Interviewer: How can a small helical protein grip a site that mixes greasy strands, exposed backbone and charged groups? The target is a cupin domain from Alphaproteobacteria.

Its sequence is: MRAADRSAIGSAESGLSEELLSPGLTGGFEMIRSVFAPGAESEGLRPARESEHGGVVISGTLILTIGARRFELGTGDSFQFAGQPYAWKNPGEIPTEVIWIVAPPVY

The 85-residue starting binder is: SLANAIRALLAFIRNLAAKGEKSKDFYKWAAAATQALIDLVDEIIEKLEGGGEDDDDEAKLIEEFKFVKEELEASKEEFEKKANS

Predicted starting complex, target first:
Amino acid sequence: MRAADRSAIGSAESGLSEELLSPGLTGGFEMIRSVFAPGAESEGLRPARESEHGGVVISGTLILTIGARRFELGTGDSFQFAGQPYAWKNPGEIPTEVIWIVAPPVY
Amino acid sequence: SLANAIRALLAFIRNLAAKGEKSKDFYKWAAAATQALIDLVDEIIEKLEGGGEDDDDEAKLIEEFKFVKEELEASKEEFEKKANS
């Protein structure tokens, strides 16, 4: 199941590697350790859903575009948004690690 | 700072828990998520302690993360009580 599943924020084809930190059987949110390969980017603009998103960059750099606003996030930066289309990119040459929560989970 | 970012993520989880009526399973998930943050903080502290420096800034950072860990542990206990009530 896990190898075939797409996450709320991307897929393995986009250069995103994921470890589910929440059980995934029940509950109101999904918590993921997301590792973005160097140069990885979302497949275009991710659609706005009614989910709330929150996260923190553990290491590396992540460009996060939320609506019309672009944020360059480094280690120790956090983000939070809801109800807006978004895109991400690892502009660097090392993997970027993020702890990312989506509530409710998006299937 | 990373310590403040982790506190912000805990606040995000707590805000989710404060919305509407939540099941026992939600609180089990919240406790598990909080535990994952505790594990992350432990990894960070281990890396800082393994640096081998007598740096006042590093010592302050370690104390900051230990304080964050205490906060996380208190929140996890709170979630566990609700999960088992």

Designer: It has to bury the greasy parts without leaving polar groups unpartnered. All structures and outcomes here are computed, not measured.

Interviewer: The first trial changes the binder by W29N+A33S. Trp29 touches target Pro23, Thr26, Gly27 and Phe29, and binder Ala33 also meets that phenylalanine. How does the variant bind?

Designer: Far more tightly than the start, by prediction, so it becomes the parent sequence, which later changes build on until something beats it. Asn29 hydrogen-bonds to target Phe29's backbone, and Ser33 reaches target Met31. A small polar partner may suit this loop, but neither change can take sole credit.

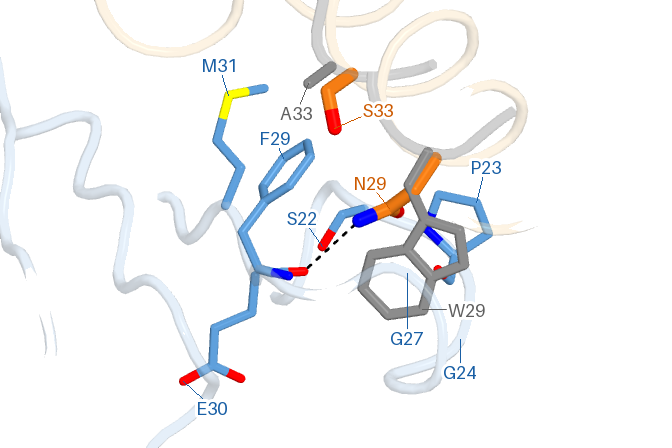
W29N+A33S is shown by target Gly27, Phe29 and Met31, with old side chains gray, new ones orange and target residues blue. Throughout, dashed lines are the polar contacts of just the one model drawn; the text goes by what most predictions agree on, which may be fewer bonds.

Interviewer: In F12V+I13T+A32R, Phe12 covers target Glu52, His53, Gly54, Gln80 and Ile101, Ile13 meets target Ile101, and Ala32 meets target Pro23. Is this a poorer binder?

Designer: Yes, a far poorer one is predicted. Val12 keeps only target Ile101, Thr13 makes glancing contact, and Arg32 stays on the proline. Shrinking two neighbors probably uncovers much of the sheet.

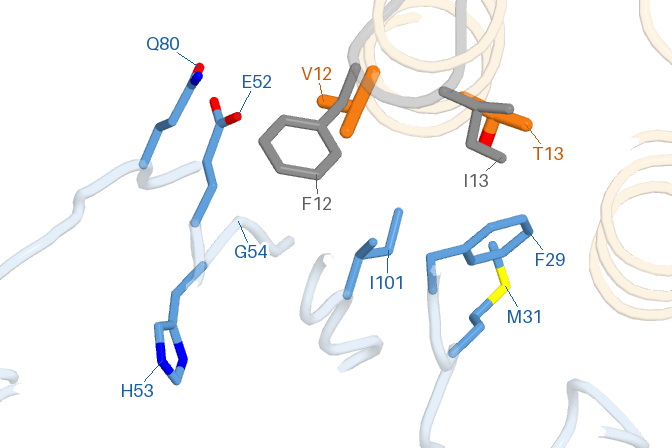
F12V+I13T is shown by target Glu52, His53, Gln80 and Ile101.

Interviewer: Is L2S+F12Y+D25E worse at binding? Besides the ring, it replaces Leu2, on target Ile58 and Gly76, and Asp25, hydrogen-bonded to target Thr26.

Designer: Yes, it is predicted to be worse. Tyr12 hydrogen-bonds to target Glu52, but binder Ser2 and Glu25 only graze the surface. Their lost contacts may outweigh the gain.

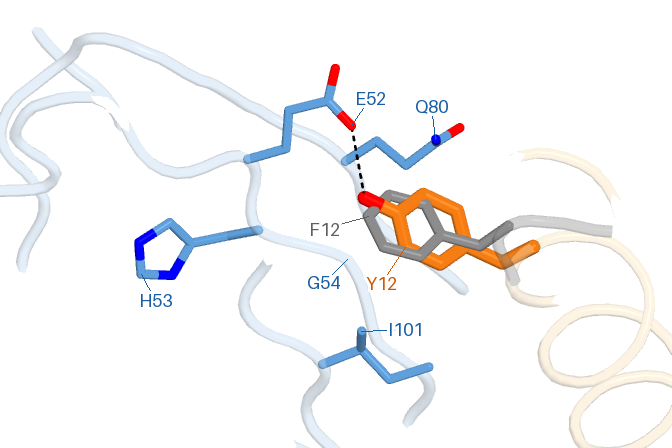
F12Y is shown by target Glu52, Gly54 and Gln80.

Interviewer: L2K+F12Y+A32N revisits that leucine and ring, plus the alanine on target Pro23. How does it compare?

Designer: Modelled binding is much weaker than the parent sequence's. Lys2 loses target Gly76, Tyr12 again bonds to target Glu52, and Asn32 keeps the proline. Both tyrosine variants also remove binder Leu2, so the blame cannot be separated.

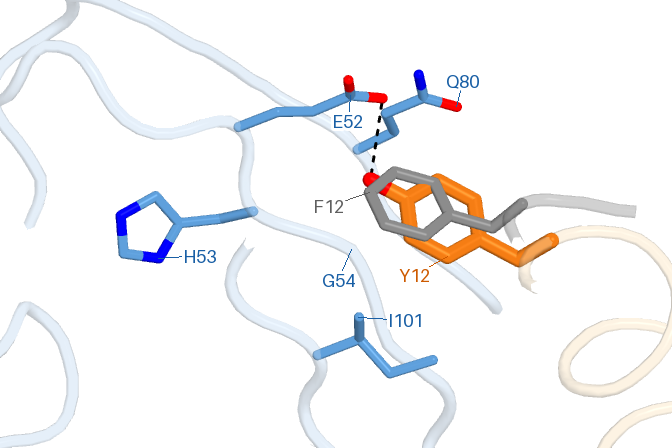
F12Y is shown by target Glu52, His53 and Ile101.

Interviewer: With A36L+E43Q, Ala36 starts against target Leu21, and Glu43 in a salt bridge with target Arg33. A poorer binder?

Designer: No, a predicted equivalent, so the parent sequence stays. Leu36 adds target Met31, while Gln43 loses the bridge. The effects may cancel, or both may be small.

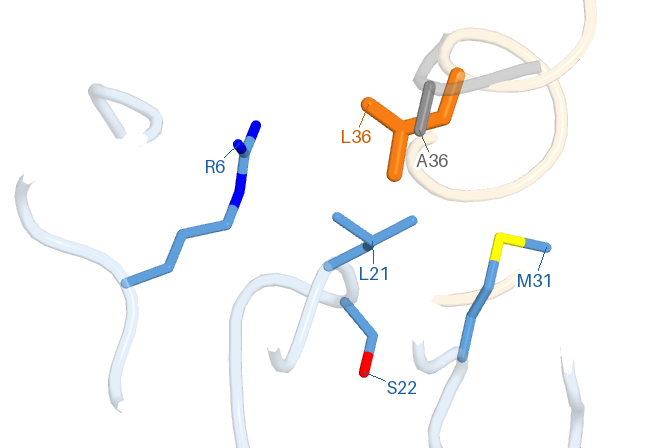
A36L is shown by target Leu21 and Met31.

Interviewer: A5N+L16K replaces Ala5, against target Val56 and Gly76, and Leu16, against target Phe29 and Ala103. Is binding worse?

Designer: Yes, the prediction is worse, although Asn5 hydrogen-bonds to target Gly76's backbone and Lys16 trades target Phe29 for a salt bridge with Glu52. Polar groups must shed water to bind, and these bonds may not repay that cost.

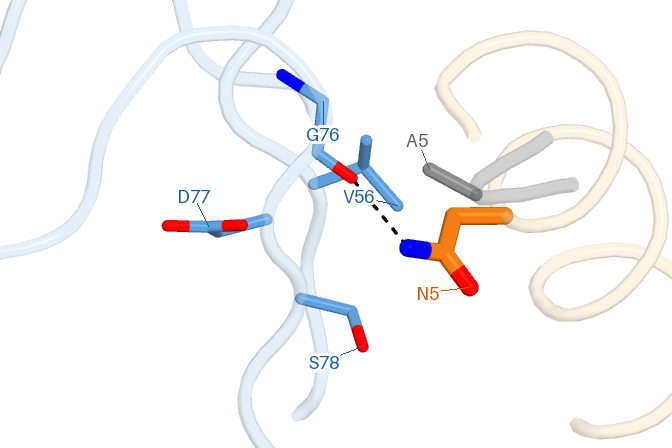
A5N is shown by target Val56, Gly76 and Ser78.

Interviewer: N29S+L40I+D56E alters the backbone-bonding Asn29, Leu40 on target Ile58, and binder Asp56, which has no lasting contact. How does it bind?

Designer: About as the parent sequence does, in the model, and it is not kept. Ser29 loses the hydrogen bond but touches target Pro23 and Phe29, while Ile40 shifts to target Ile99. That bond therefore seems dispensable.

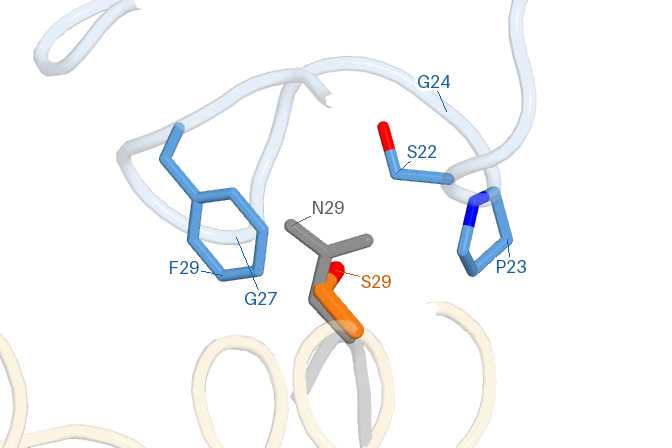
N29S is shown by target Pro23, Gly27 and Phe29.

Interviewer: In A8S+I44L+D56P, Ala8 brushes target Ser78, while binder Ile44 and Asp56 lack steady partners. Is it a poorer binder?

Designer: No, a better one is predicted, and all three changes enter the parent sequence. Ser8 skims target Val56 and Ser78, Leu44 skims target Ile58, and Pro56 stays unengaged. Elsewhere, binder Ile13 gains target Phe29 and binder Leu40 gains target Ile99. The helices may settle more snugly, though the contacts give no clear cause.

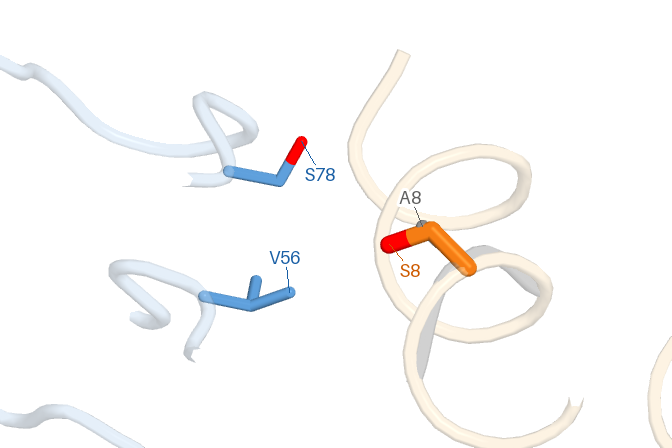
A8S is shown by target Val56 and Ser78.

Interviewer: Is I13V+A36M worse? Ile13 now spans target Phe29 and Ile101, and Ala36 rests on target Leu21.

Designer: Yes, expected binding is worse. Val13 loses target Ile101, and Met36 finds no new partner. Valine is probably one carbon short of spanning the gap.

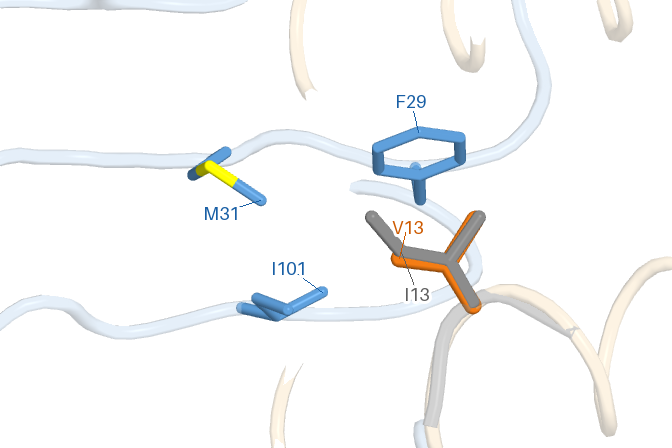
I13V is shown by target Phe29 and Ile101.

Interviewer: Describe L2T+I6W+S33W. Leu2 lies on target Ile58 and Gly76, Ile6 grazes target Val56, and Ser33 meets target Phe29 and Met31.

Designer: It is predicted to bind far more weakly. Thr2 hardly makes contact, Trp6 meets target Ile58, and Trp33 reaches target Ile101. Binder Asn29 and Ala36 lose contacts, suggesting that the added bulk displaces the second helix.

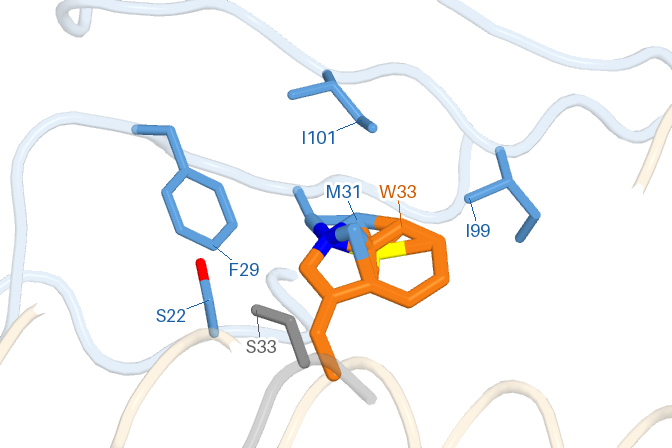
S33W is shown by target Phe29, Met31 and Ile101.

Interviewer: A5I+N29E+E46D changes Ala5, on target Val56 and Gly76, Asn29, on the target's Phe29 loop, and the binder's unengaged Glu46. A poorer binder?

Designer: Yes, far poorer by prediction. Ile5 adds target Ser78, and Glu29 hydrogen-bonds to target Ser22 and Gly27's backbone, but binder Leu2 and Ile13 lose some packing. Crowding at position 5 or a partly buried charge could be responsible.

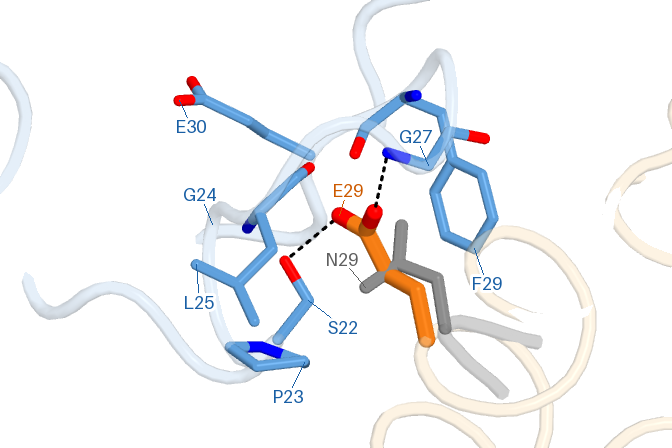
N29E is shown by target Ser22, Gly27 and Phe29.

Interviewer: Is D25E+A59R worse? Asp25 hydrogen-bonds to target Thr26, and binder Ala59, in the third helix, has no stable contact.

Designer: No, computed binding is equivalent, and the parent sequence stands. Glu25 leans on target Thr26 without the bond, Arg59 stays free, and binder Asn29 gains a bond to target Gly27's backbone. The aspartate looks replaceable.

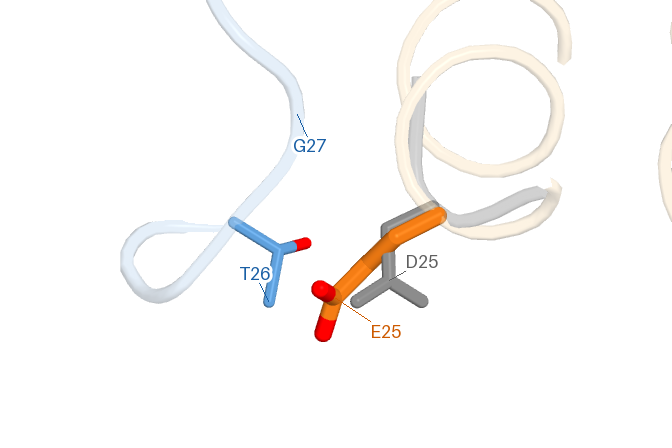
D25E is shown by target Thr26 and Gly27.

Interviewer: D25S+F26M+L37F changes that aspartate, Phe26 on target Phe29, and Leu37 on target Met31. How does it fare?

Designer: Predicted binding is far weaker. Ser25 bonds to target Thr26's backbone, Met26 adds target Gly28, and Phe37 adds target Ile99, yet binder Ala30 leaves target Phe29. The new ring may be too bulky, though nothing isolates it.

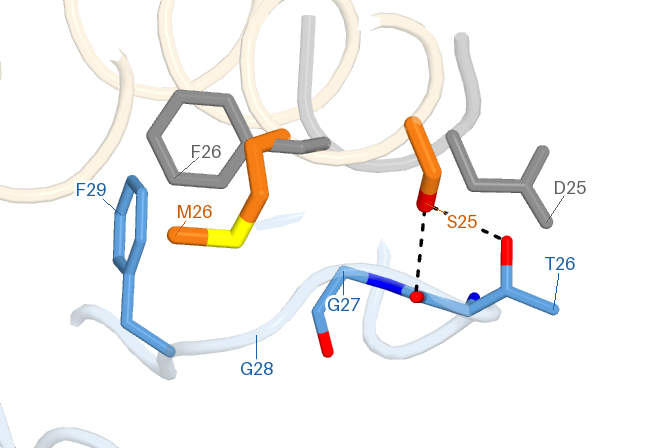
F26M+D25S is shown by target Thr26, Gly28 and Phe29.

Interviewer: In S8N+L9F+K28E, Leu9 sits among target Gly55, Val56, Ile99 and Ile101, Ser8 skims the sheet, and Lys28 brushes target Pro23. Is this a poorer binder?

Designer: Yes, much poorer in the model. Phe9 adds target Met31, but binder Asn8 and Glu28 disengage, and binder Ala5, Ile13 and Leu40 lose contacts. The ring plausibly props the surfaces apart.

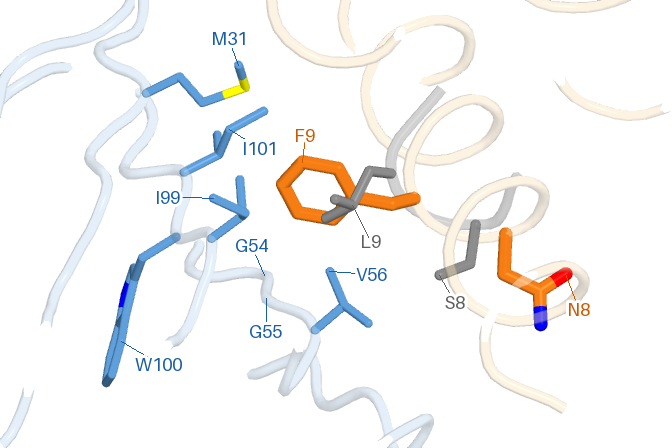
L9F+S8N is shown by target Met31, Val56, Ile99 and Ile101.

Interviewer: L9I+K28P+S33Q changes the same leucine and lysine, plus Ser33 on target Phe29 and Met31. Is it worse?

Designer: Yes, it is expected to bind far worse. Ile9 loses target Gly55, Pro28 grazes target Leu25, and Gln33 keeps the serine's partners. Neighboring binder residues slip from target Pro23 and Ile101. Proline may distort the helix, and the other two may fit badly.

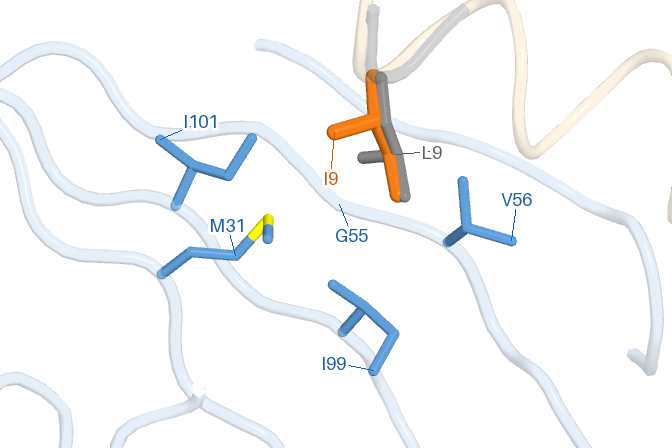
L9I is shown by target Gly55, Val56 and Ile101.

Interviewer: How does A30N+L44M bind? Ala30 lies against target Phe29, and Leu44 just reaches target Ile58.

Designer: Far more weakly, the prediction says. Both replacements touch those same partners, but binder Leu2 loses target Gly76 and binder Leu9 loses target Ile101. A larger polar group against the ring may shift the whole binder.

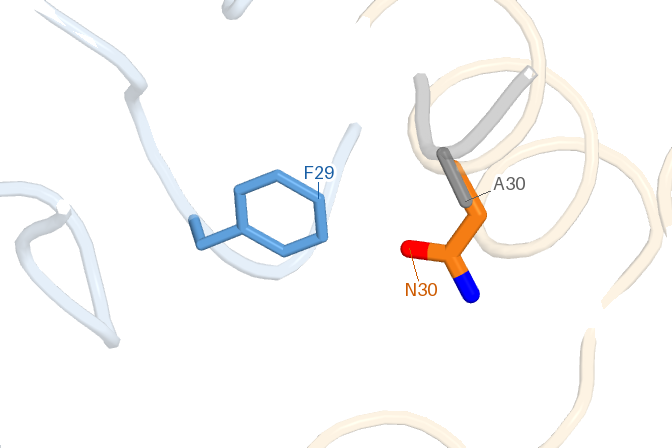
A30N is shown by target Phe29.

Interviewer: A5E+L37H replaces Ala5, on target Val56 and Gly76, and Leu37, on target Met31. A poorer binder?

Designer: Yes, predicted to be far poorer. The model cannot place it reliably, so its contacts are unknown. Charged or polar groups on greasy partners are a likely cause.

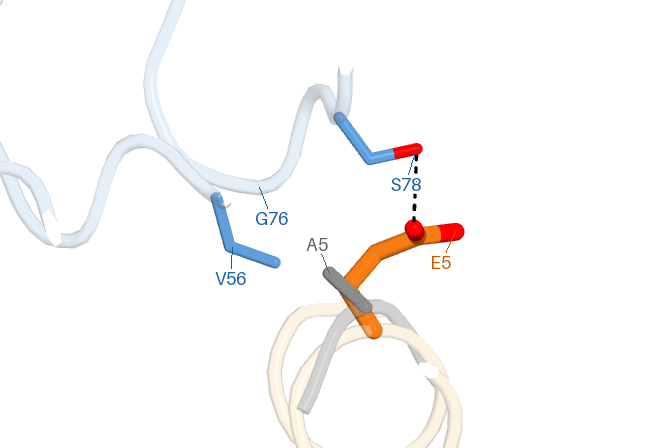
A5E is shown by target Val56, Gly76 and Ser78.

Interviewer: Is L9K+L37I worse? Leu9 nestles against the target's strands, and Leu37 meets target Met31.

Designer: Yes, computed binding is far worse, again without a trustworthy arrangement. Lysine would presumably bury its charge among nonpolar side chains.

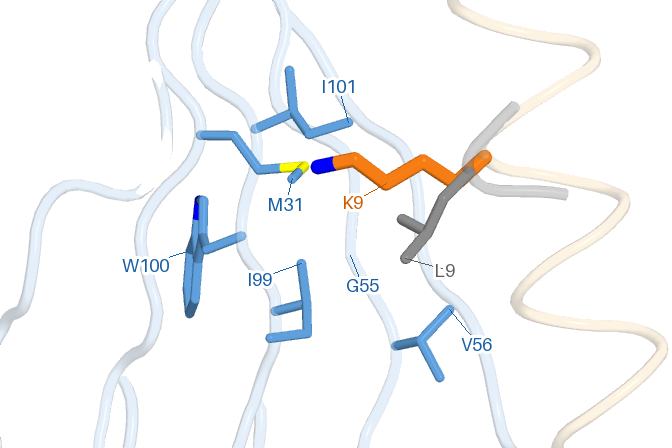
L9K, laid onto the earlier design's pose, is shown by target Val56, Ile99 and Ile101.

Interviewer: Describe L16Q+D25E+L40M. Leu16 touches target Phe29 and Ala103, Asp25 bonds to target Thr26, and Leu40 covers target Ile58 and Ile99.

Designer: It is predicted to bind much as the parent sequence does, and is not kept. Gln16 keeps target Ala103 and hydrogen-bonds to target Glu52, Glu25 brushes the loop, and Met40 retains the leucine's partners. These positions seem to allow some latitude.

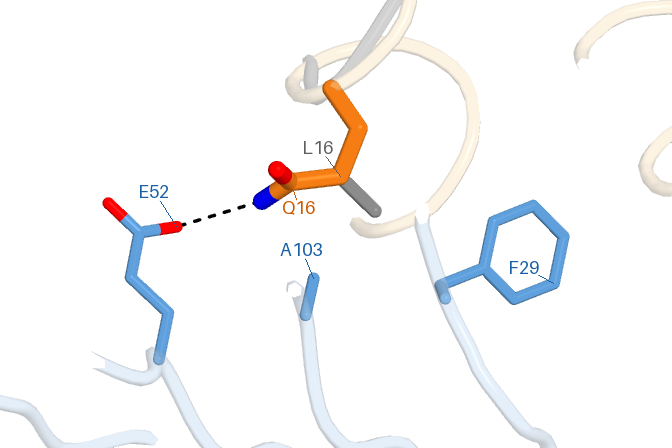
L16Q is shown by target Phe29, Glu52 and Ala103.

Interviewer: Which design is best overall?

Designer: The one carrying A8S+W29N+A33S+I44L+D56P, predicted to bind far better than the start, with a confidently modelled interface.

Its sequence is: SLANAIRSLLAFIRNLAAKGEKSKDFYKNAAASTQALIDLVDELIEKLEGGGEDDPDEAKLIEEFKFVKEELEASKEEFEKKANS

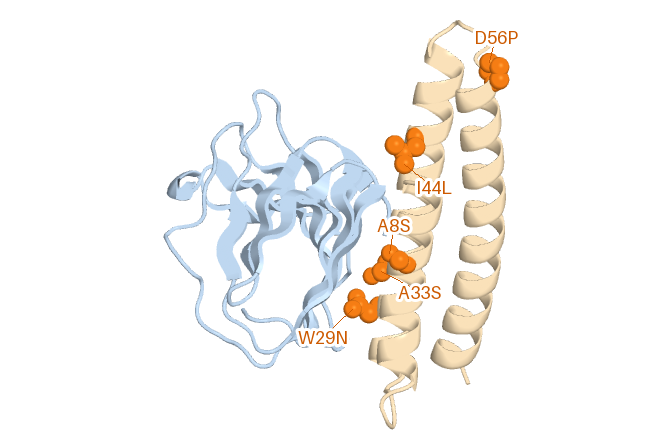
The final complex shows the target in pale blue, the binder in pale orange and the changed side chains as orange spheres.

Interviewer: What does this target want from a binder?

Designer: The predictions favor a nonpolar first helix fitted to the sheet: Leu2 on target Ile58, a small Ala5 by target Gly76, and Leu9, Phe12 and Ile13 around target Ile101. On the second helix, they favor compact residues around target Phe29, namely asparagine or serine at 29, alanine at 30 and serine at 33, with Leu37 on target Met31 and a hydrophobic residue at 40. Binder positions 16 and 25 look more adaptable.

They disfavor trimming the large nonpolar residues, enlarging positions 5, 30 or 33, reshaping Leu9, and putting charge on the greasy strands. Because the changes come in groups, these are inferences, but added hydrogen bonds repeatedly fail to make up for lost packing.